Substitutions in a minibinder against a bacterial GxxExxY protein

Target sequence: MSTGSLIHSEISKAIIGSAMTVLNTLKPGLSEKAYENALVIELRKRGHQVNQQKRHDVFYDGILIDTLIPDMIVDELVIADPKVKDDFTPTDQAQVIGYLAISGLKLALLLNFKHADLQWKRVVR

Starting binder, 86 residues: MKVKLEDIDDPEKAKEIAEELYEELKDIKELNIPNTSSFYRQYIKKYKNKEVVLNPEDMMVLLQHIEFKYPELLGKKVDELIKRLQ

Computed backbone of the complex, before any changes:
Amino acid sequence: MSTGSLIHSEISKAIIGSAMTVLNTLKPGLSEKAYENALVIELRKRGHQVNQQKRHDVFYDGILIDTLIPDMIVDELVIADPKVKDDFTPTDQAQVIGYLAISGLKLALLLNFKHADLQWKRVVR
Amino acid sequence: MKVKLEDIDDPEKAKEIAEELYEELKDIKELNIPNTSSFYRQYIKKYKNKEVVLNPEDMMVLLQHIEFKYPELLGKKVDELIKRLQ
């Protein structure tokens, strides 16, 4: 399978660039929620639509069985998922794949603010 | 290609590195474009203050990382390169 398919490249550039600005401004050491909130502010300043903590209910036979809440959806197309941890895990990837499946979106970005340089990963469904 | 990863923090050195990366990559016909900056993290963690030798996939990750950090350094050239390799 090719790893070279880069959908939504302009939105990805905006999200990752904004995250780098946030991390450079705030430095490591804050909570995950702090970086999430700062990233929302930065993206909105740059003219992007951001739906923060939008609820996605999951139904089976009309019965609510789960609720998934991605940290943010940018321009209704890309999920951004801030983290503060040593490294991304398979669990992190599985979580955002679940978000993509329920939302119908195709791209999520894992963004790690733990270190001095931003770590990023594109997850494509 | 040899790169000292600490040089990316200096905008003028980052520009020179990005230009060299583009020149190395512009004529490649097929390349799997990596989805993660994990090579960058791995190398900084293991090889601080040292030059590293990059294969073309690592060059592509670094070029993307530099463009995220310093937007539009090479105009639309990186976007067009990625689109061609998809």
């Amino acid at each position: 399978m090719s790893t070279g398919s880069l959908i939504h490249s302009e939105i990805s550039k905006a999200i990752i660039g904004s995250a780098m600005t946030v991390l450079n401004t705030l430095k490591p050491g804050l909570s995950e929620k702090a970086y999430e909130n700062a990233l929302v502010i930065e993206l909105r300043k740059r003219g992007h639509q951001v739906n923060q903590q939008k609820r996605h209910d999951v139904f089976y036979d009309g019965i609510l069985i789960d609720t998934l809440i991605p940290d943010m959806i940018v321009d209704e197309l890309v999920i951004a998922d801030p983290k503060v941890k040593d490294d991304f895990t398979p669990t992190d990837q599985a979580q955002v794949i679940g978000y993509l499946a329920i939302s119908g979106l195709k791209l999520a970005l894992l963004l790690n603010f733990k270190h001095a340089d931003l770590q990023w990963k594109r997850v494509v469904r | 290609m040899k790169v000292k990863l600490e040089d990316i923090d200096d905008p003028e050195k980052a520009k020179e590195i990005a230009e060299e990366l583009y020149e190395e990559l512009k004529d490649i016909k097929e390349l799997n474009i990596p989805n993660t900056s994990s090579f960058y993290r791995q190398y900084i963690k293991k090889y601080k203050n040292k030059e590293v030798v990059l294969n073309p996939e690592d060059m592509m990750v670094l070029l993307q990382h530099i463009e995220f950090k310093y937007p539009e350094l090479l105009g639309k050239k990186v976007d067009e390169l990625i689109k061609r390799l998809q």

The site combines a target helix bearing Lys13, Ile16 and Met20, a strand running from Gln119 to Arg122, and loop residues including Leu6, His115 and Asp117. Binder residues 35 to 37 form a loop along the strand, helix 4 faces Met20 and Trp120, and the C-terminus reaches Leu6. All structures and affinities here are computer predictions, not measurements. Each mutant is built on and compared with the working design, initially the starting binder.

1. S37Y is expected to reduce affinity sharply. Binder Ser37 lies against target Trp120 and hydrogen bonds to its backbone. The mutant has no reliable modelled pose, perhaps because a tyrosine ring is too bulky for a loop so close to the strand.

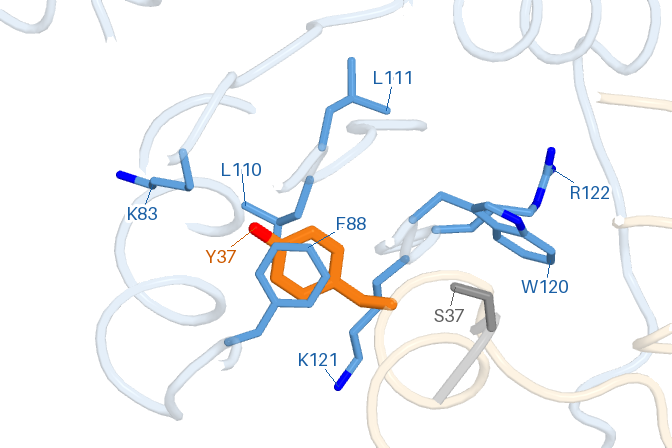
S37Y overlaid on the earlier pose near target Trp120, Lys121 and Arg122, with the old side chain gray, the new one orange and target residues blue. Here and below, any dashes link polar atoms that lie close in one sampled model; some don't hold up in repeat predictions, and the text doesn't count them.

2. T36F+F68I ranks far lower, and its placement is uncertain. Binder Thr36 hydrogen bonds to the target Trp120 backbone and touches Lys121, while Phe68, on helix 4, contacts target Lys13, Ile16, Met20 and Trp120. Losing either the loop hydroxyl or the broad aromatic surface could be responsible.

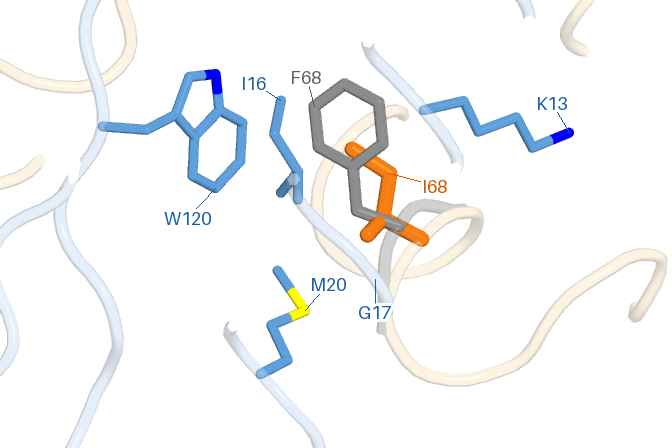
F68I with target Lys13, Ile16, Met20 and Trp120.

3. With S37N+Q86R, predicted affinity falls steeply. The pair alters both the loop contact with target Trp120 and the binder's terminal Gln86, which meets target Ser5 and hydrogen bonds to the Leu6 backbone. No dependable pose emerges, and the two effects cannot be separated.

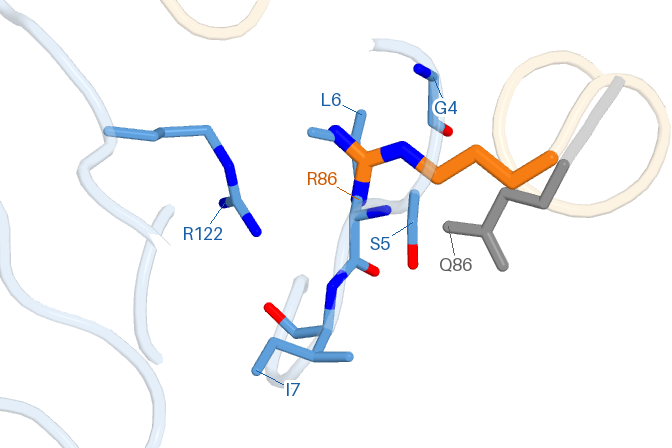
Q86R overlaid on the earlier pose near target Ser5, Leu6 and Arg122.

4. H65Y also ranks much lower, without a well-defined complex. Binder His65, on helix 4, rests against target Met20 and hydrogen bonds to Trp120. Tyrosine is longer and moves the polar group outward, so it probably cannot reproduce that fit.

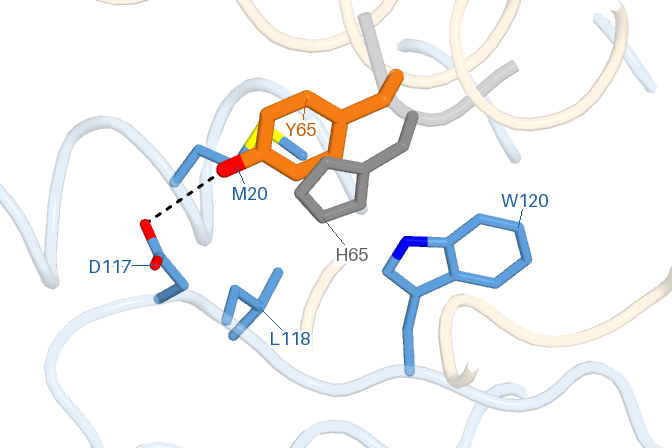
H65Y with target Met20, Asp117, Leu118 and Trp120.

5. R41M+F68Y is expected to enhance affinity greatly and becomes the working design. On binder helix 3, Met41 gives up the arginine's hydrogen bond to target His115, but still touches His115 and Gln119 and adds Asp117. Binder Tyr68 retains the phenylalanine's partners while introducing a hydroxyl. A flexible, uncharged chain at 41 may fit the target loop more closely, but neither substitution is tested alone.

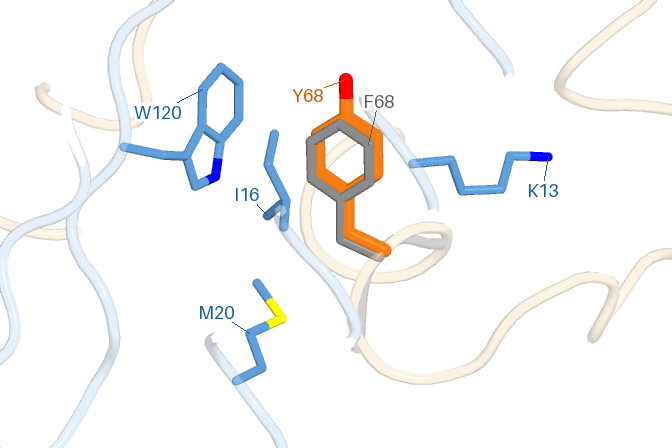
F68Y with target Lys13, Ile16, Met20 and Trp120.

6. K69A causes a large fall in predicted affinity. Binder Lys69, on helix 4, lies against target Met20, which alanine only grazes. The hydrocarbon portion of lysine likely provides useful cover for the methionine.

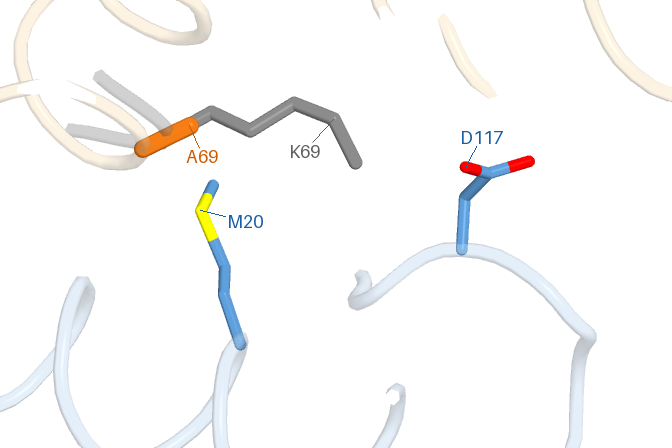
K69A with target Met20 and Asp117.

7. S37N, now alone, ranks higher and is carried forward. Binder Asn37 preserves the bonds to target Trp120, adds a hydrogen bond to the Leu118 backbone and touches Gln119. Its amide reaches farther than the serine hydroxyl, which plausibly explains the gain. Nearby, binder Asn35 and Tyr40 gain hydrogen bonds to target Arg122 and Asp117, respectively, and Met41 reaches Leu118. The contrast with mutant 3 could reflect either the absence of Q86R or the presence of R41M+F68Y.

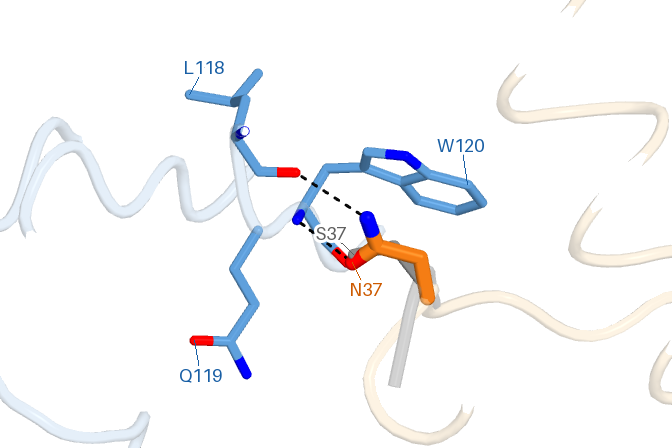
S37N with target Leu118, Gln119 and Trp120.

8. Predicted affinity falls with N35R. Arg35 keeps the binder loop's backbone pairing with target Arg122, but loses the asparagine's additional hydrogen bond and contacts Val124 instead. Binder Pro34, Gln64 and Tyr68 also lose hydrogen bonds that they make to Arg122 in the working design. The larger residue appears to disturb this network.

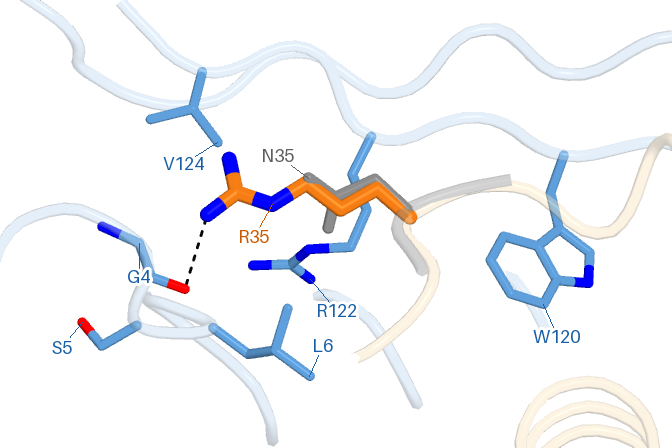
N35R with target Leu6, Trp120, Arg122 and Val124.

9. D9E+P34E is expected to reduce affinity substantially. On binder helix 1, Glu9 leaves a negative charge near target Asp117, as before. In the loop, Glu34 lacks the proline's backbone hydrogen bond to target Arg122 and only brushes Ser5. The binder shifts, and its Asn35 loses contact with Arg122. Proline may hold the loop in shape, although the pairing leaves this unproven.

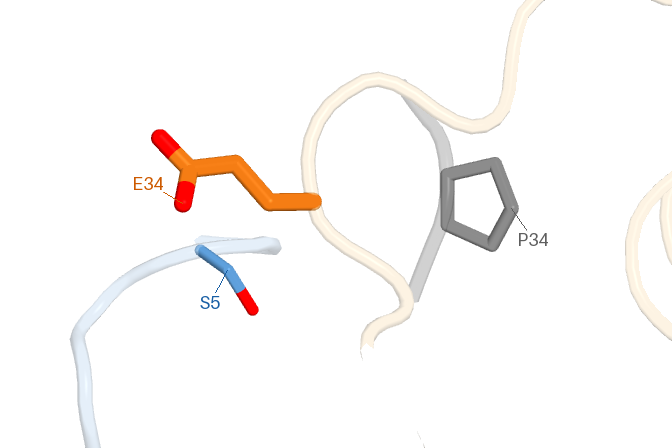
P34E near target Ser5, with the old binder overlaid on the new pose.

10. N37G+I82V ranks far lower. Binder Gly37 retains only backbone pairing with target Trp120, and Val82, on helix 5, scarcely reaches the target Leu6 that isoleucine contacts. The pose moves, with loss of hydrogen bonds from binder Pro34 and Asn35 to target Arg122 and from Tyr40 to Asp117. Both truncations may contribute.

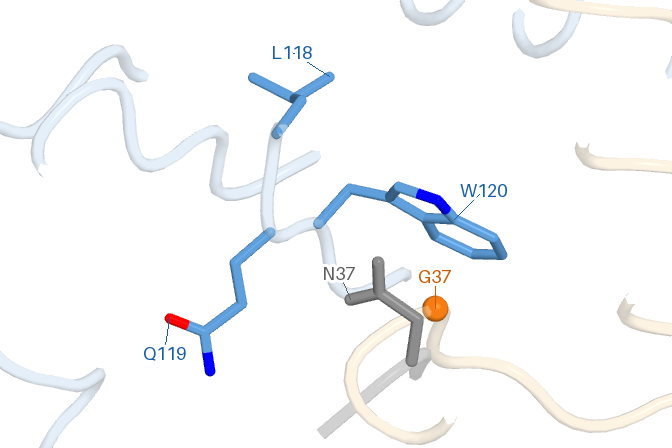
N37G with target Leu118, Gln119 and Trp120.

11. For N37K+Q86R, predicted affinity drops sharply and the binder cannot be reliably placed. Lysine removes the amide suited to the target's Leu118 and Trp120 backbone, while arginine replaces a glutamine now beside target Gly4 and Ser5. Both mutants containing Q86R fare poorly, but both also alter position 37.

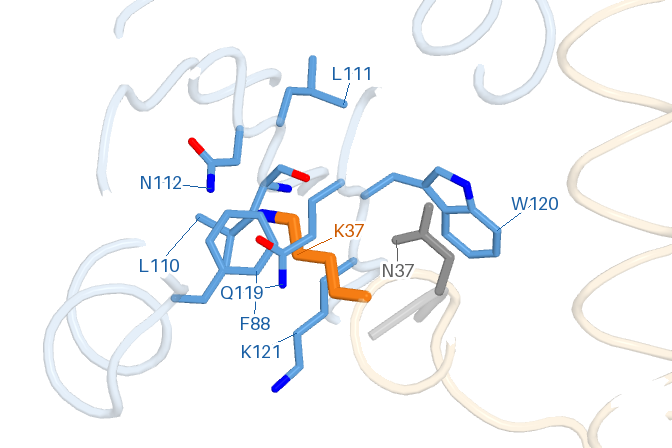
N37K overlaid on the earlier pose near target Gln119, Trp120 and Lys121.

12. N35Y+K69R ranks lower. Binder Tyr35 maintains backbone pairing with target Arg122 and adds contact with Leu6, Arg69 still covers target Met20, and binder Lys45 reaches target His115. However, the additional Asn35 hydrogen bond to Arg122 disappears, along with those from binder Pro34, Gln64 and Tyr68. The resemblance to mutant 8 suggests that bulk at 35 is the problem, without excluding a cost from K69R.

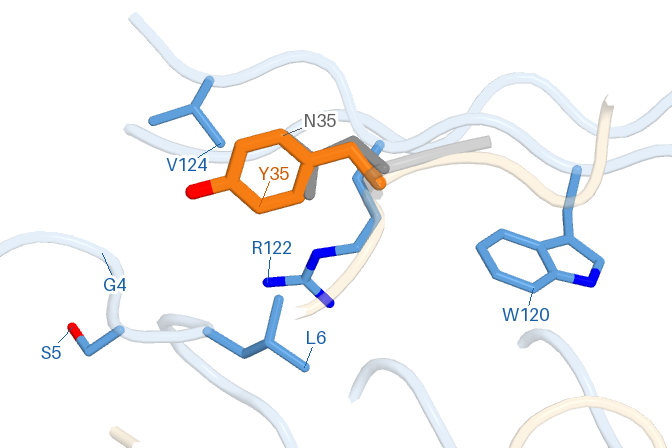
N35Y with target Leu6, Trp120, Arg122 and Val124.

13. K69H is expected to reduce affinity markedly, and yields no trustworthy pose. A shorter, rigid histidine may be unable to lie across target Met20 as the binder's lysine does.

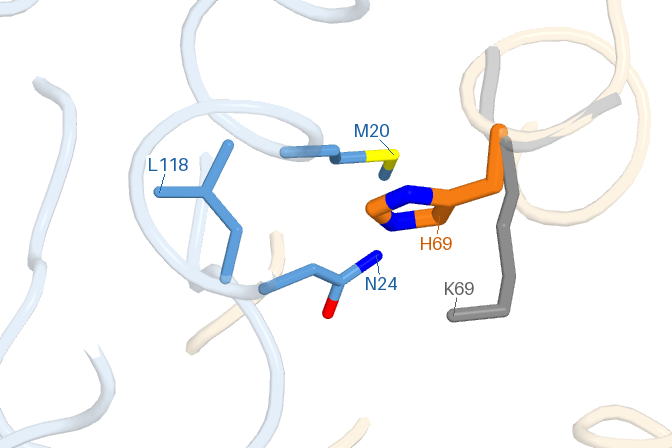
K69H overlaid on the earlier pose near target Met20, Asn24 and Leu118.

14. K69V likewise ranks much lower, with an unresolved pose. Valine is nonpolar but short and branched, and is a poor helix former. Together, the substitutions at binder position 69 suggest that target Met20 calls for a long, flexible neighbor, though a role for positive charge remains possible.

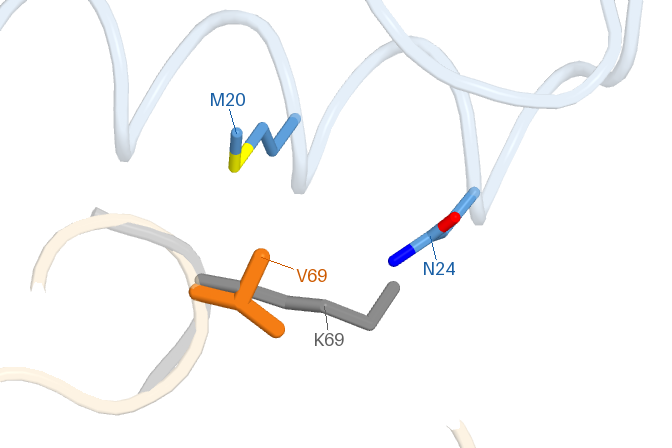
K69V overlaid on the earlier pose near target Met20 and Asn24.

15. Y40F leaves predicted affinity essentially unchanged and is not adopted. Without its hydroxyl, this binder helix 3 residue loses both its hydrogen bond and steady contact with target Asp117. Binder Ile44 now touches Asp117, while Gln86 leaves target Gly4. The hydrogen bond seems dispensable, possibly because the new contact compensates.

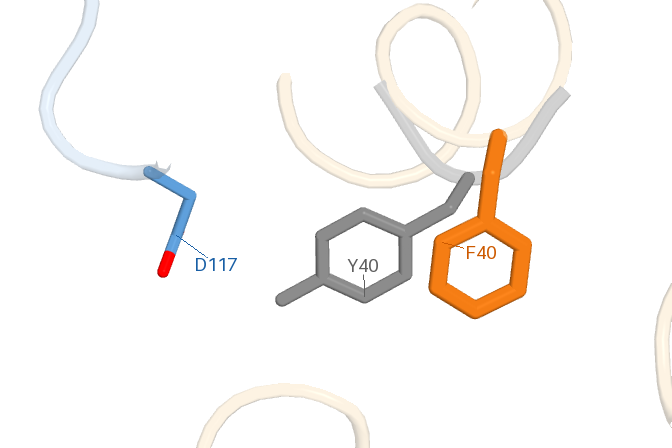
Y40F with target Asp117.

16. Predicted affinity falls heavily with K69H+D79K, and no credible pose is found. Binder Asp79, on helix 5, forms a salt bridge with target Lys13 but also lies near Glu10, so reversing its charge could exchange one repulsion for another. Because K69H alone already ranks far lower, the effect of D79K is unknown.

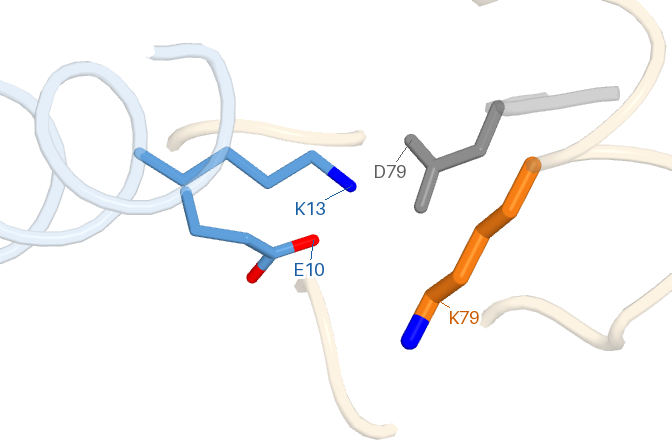
D79K overlaid on the earlier pose near target Glu10 and Lys13.

The best design is mutant 7, carrying S37N+R41M+F68Y. It ranks far higher than the starting binder and has a confidently predicted interface.

Final binder: MKVKLEDIDDPEKAKEIAEELYEELKDIKELNIPNTNSFYMQYIKKYKNKEVVLNPEDMMVLLQHIEYKYPELLGKKVDELIKRLQ

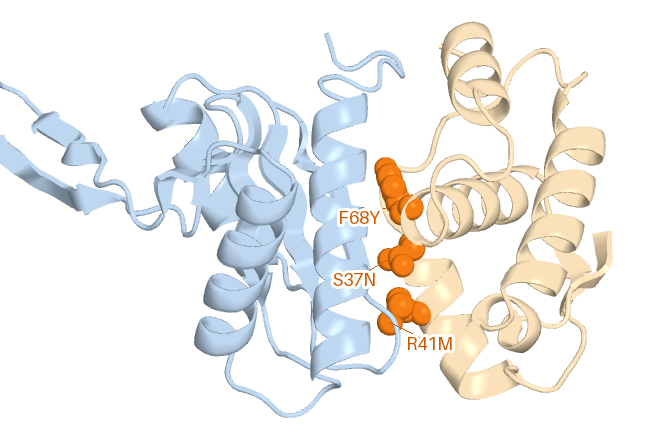
The final complex, with the target pale blue, the binder pale orange and side chains that differ from the start as orange spheres.

The predictions favor a binder loop that pairs with the target backbone at Trp120 and Arg122, using compact polar side chains: Asn35, Thr36 and Asn37, preceded by Pro34. On helix 4, they favor histidine at 65, an aromatic ring at 68 and a long chain, preferably lysine, at 69, together covering target Ile16, Met20 and Trp120. Methionine at 41, beside target residues 115 to 119, is favored in combination with Tyr68. The final model also retains binder Glu67 and Asp79 against target Lys13 and Ile82 against Leu6, although none is tested alone, while the Tyr40 hydroxyl appears optional. The predictions argue against bulky residues at 35 or 37, tyrosine at 65, shorter side chains at 69, and changes that break the hydrogen bonds around target Arg122.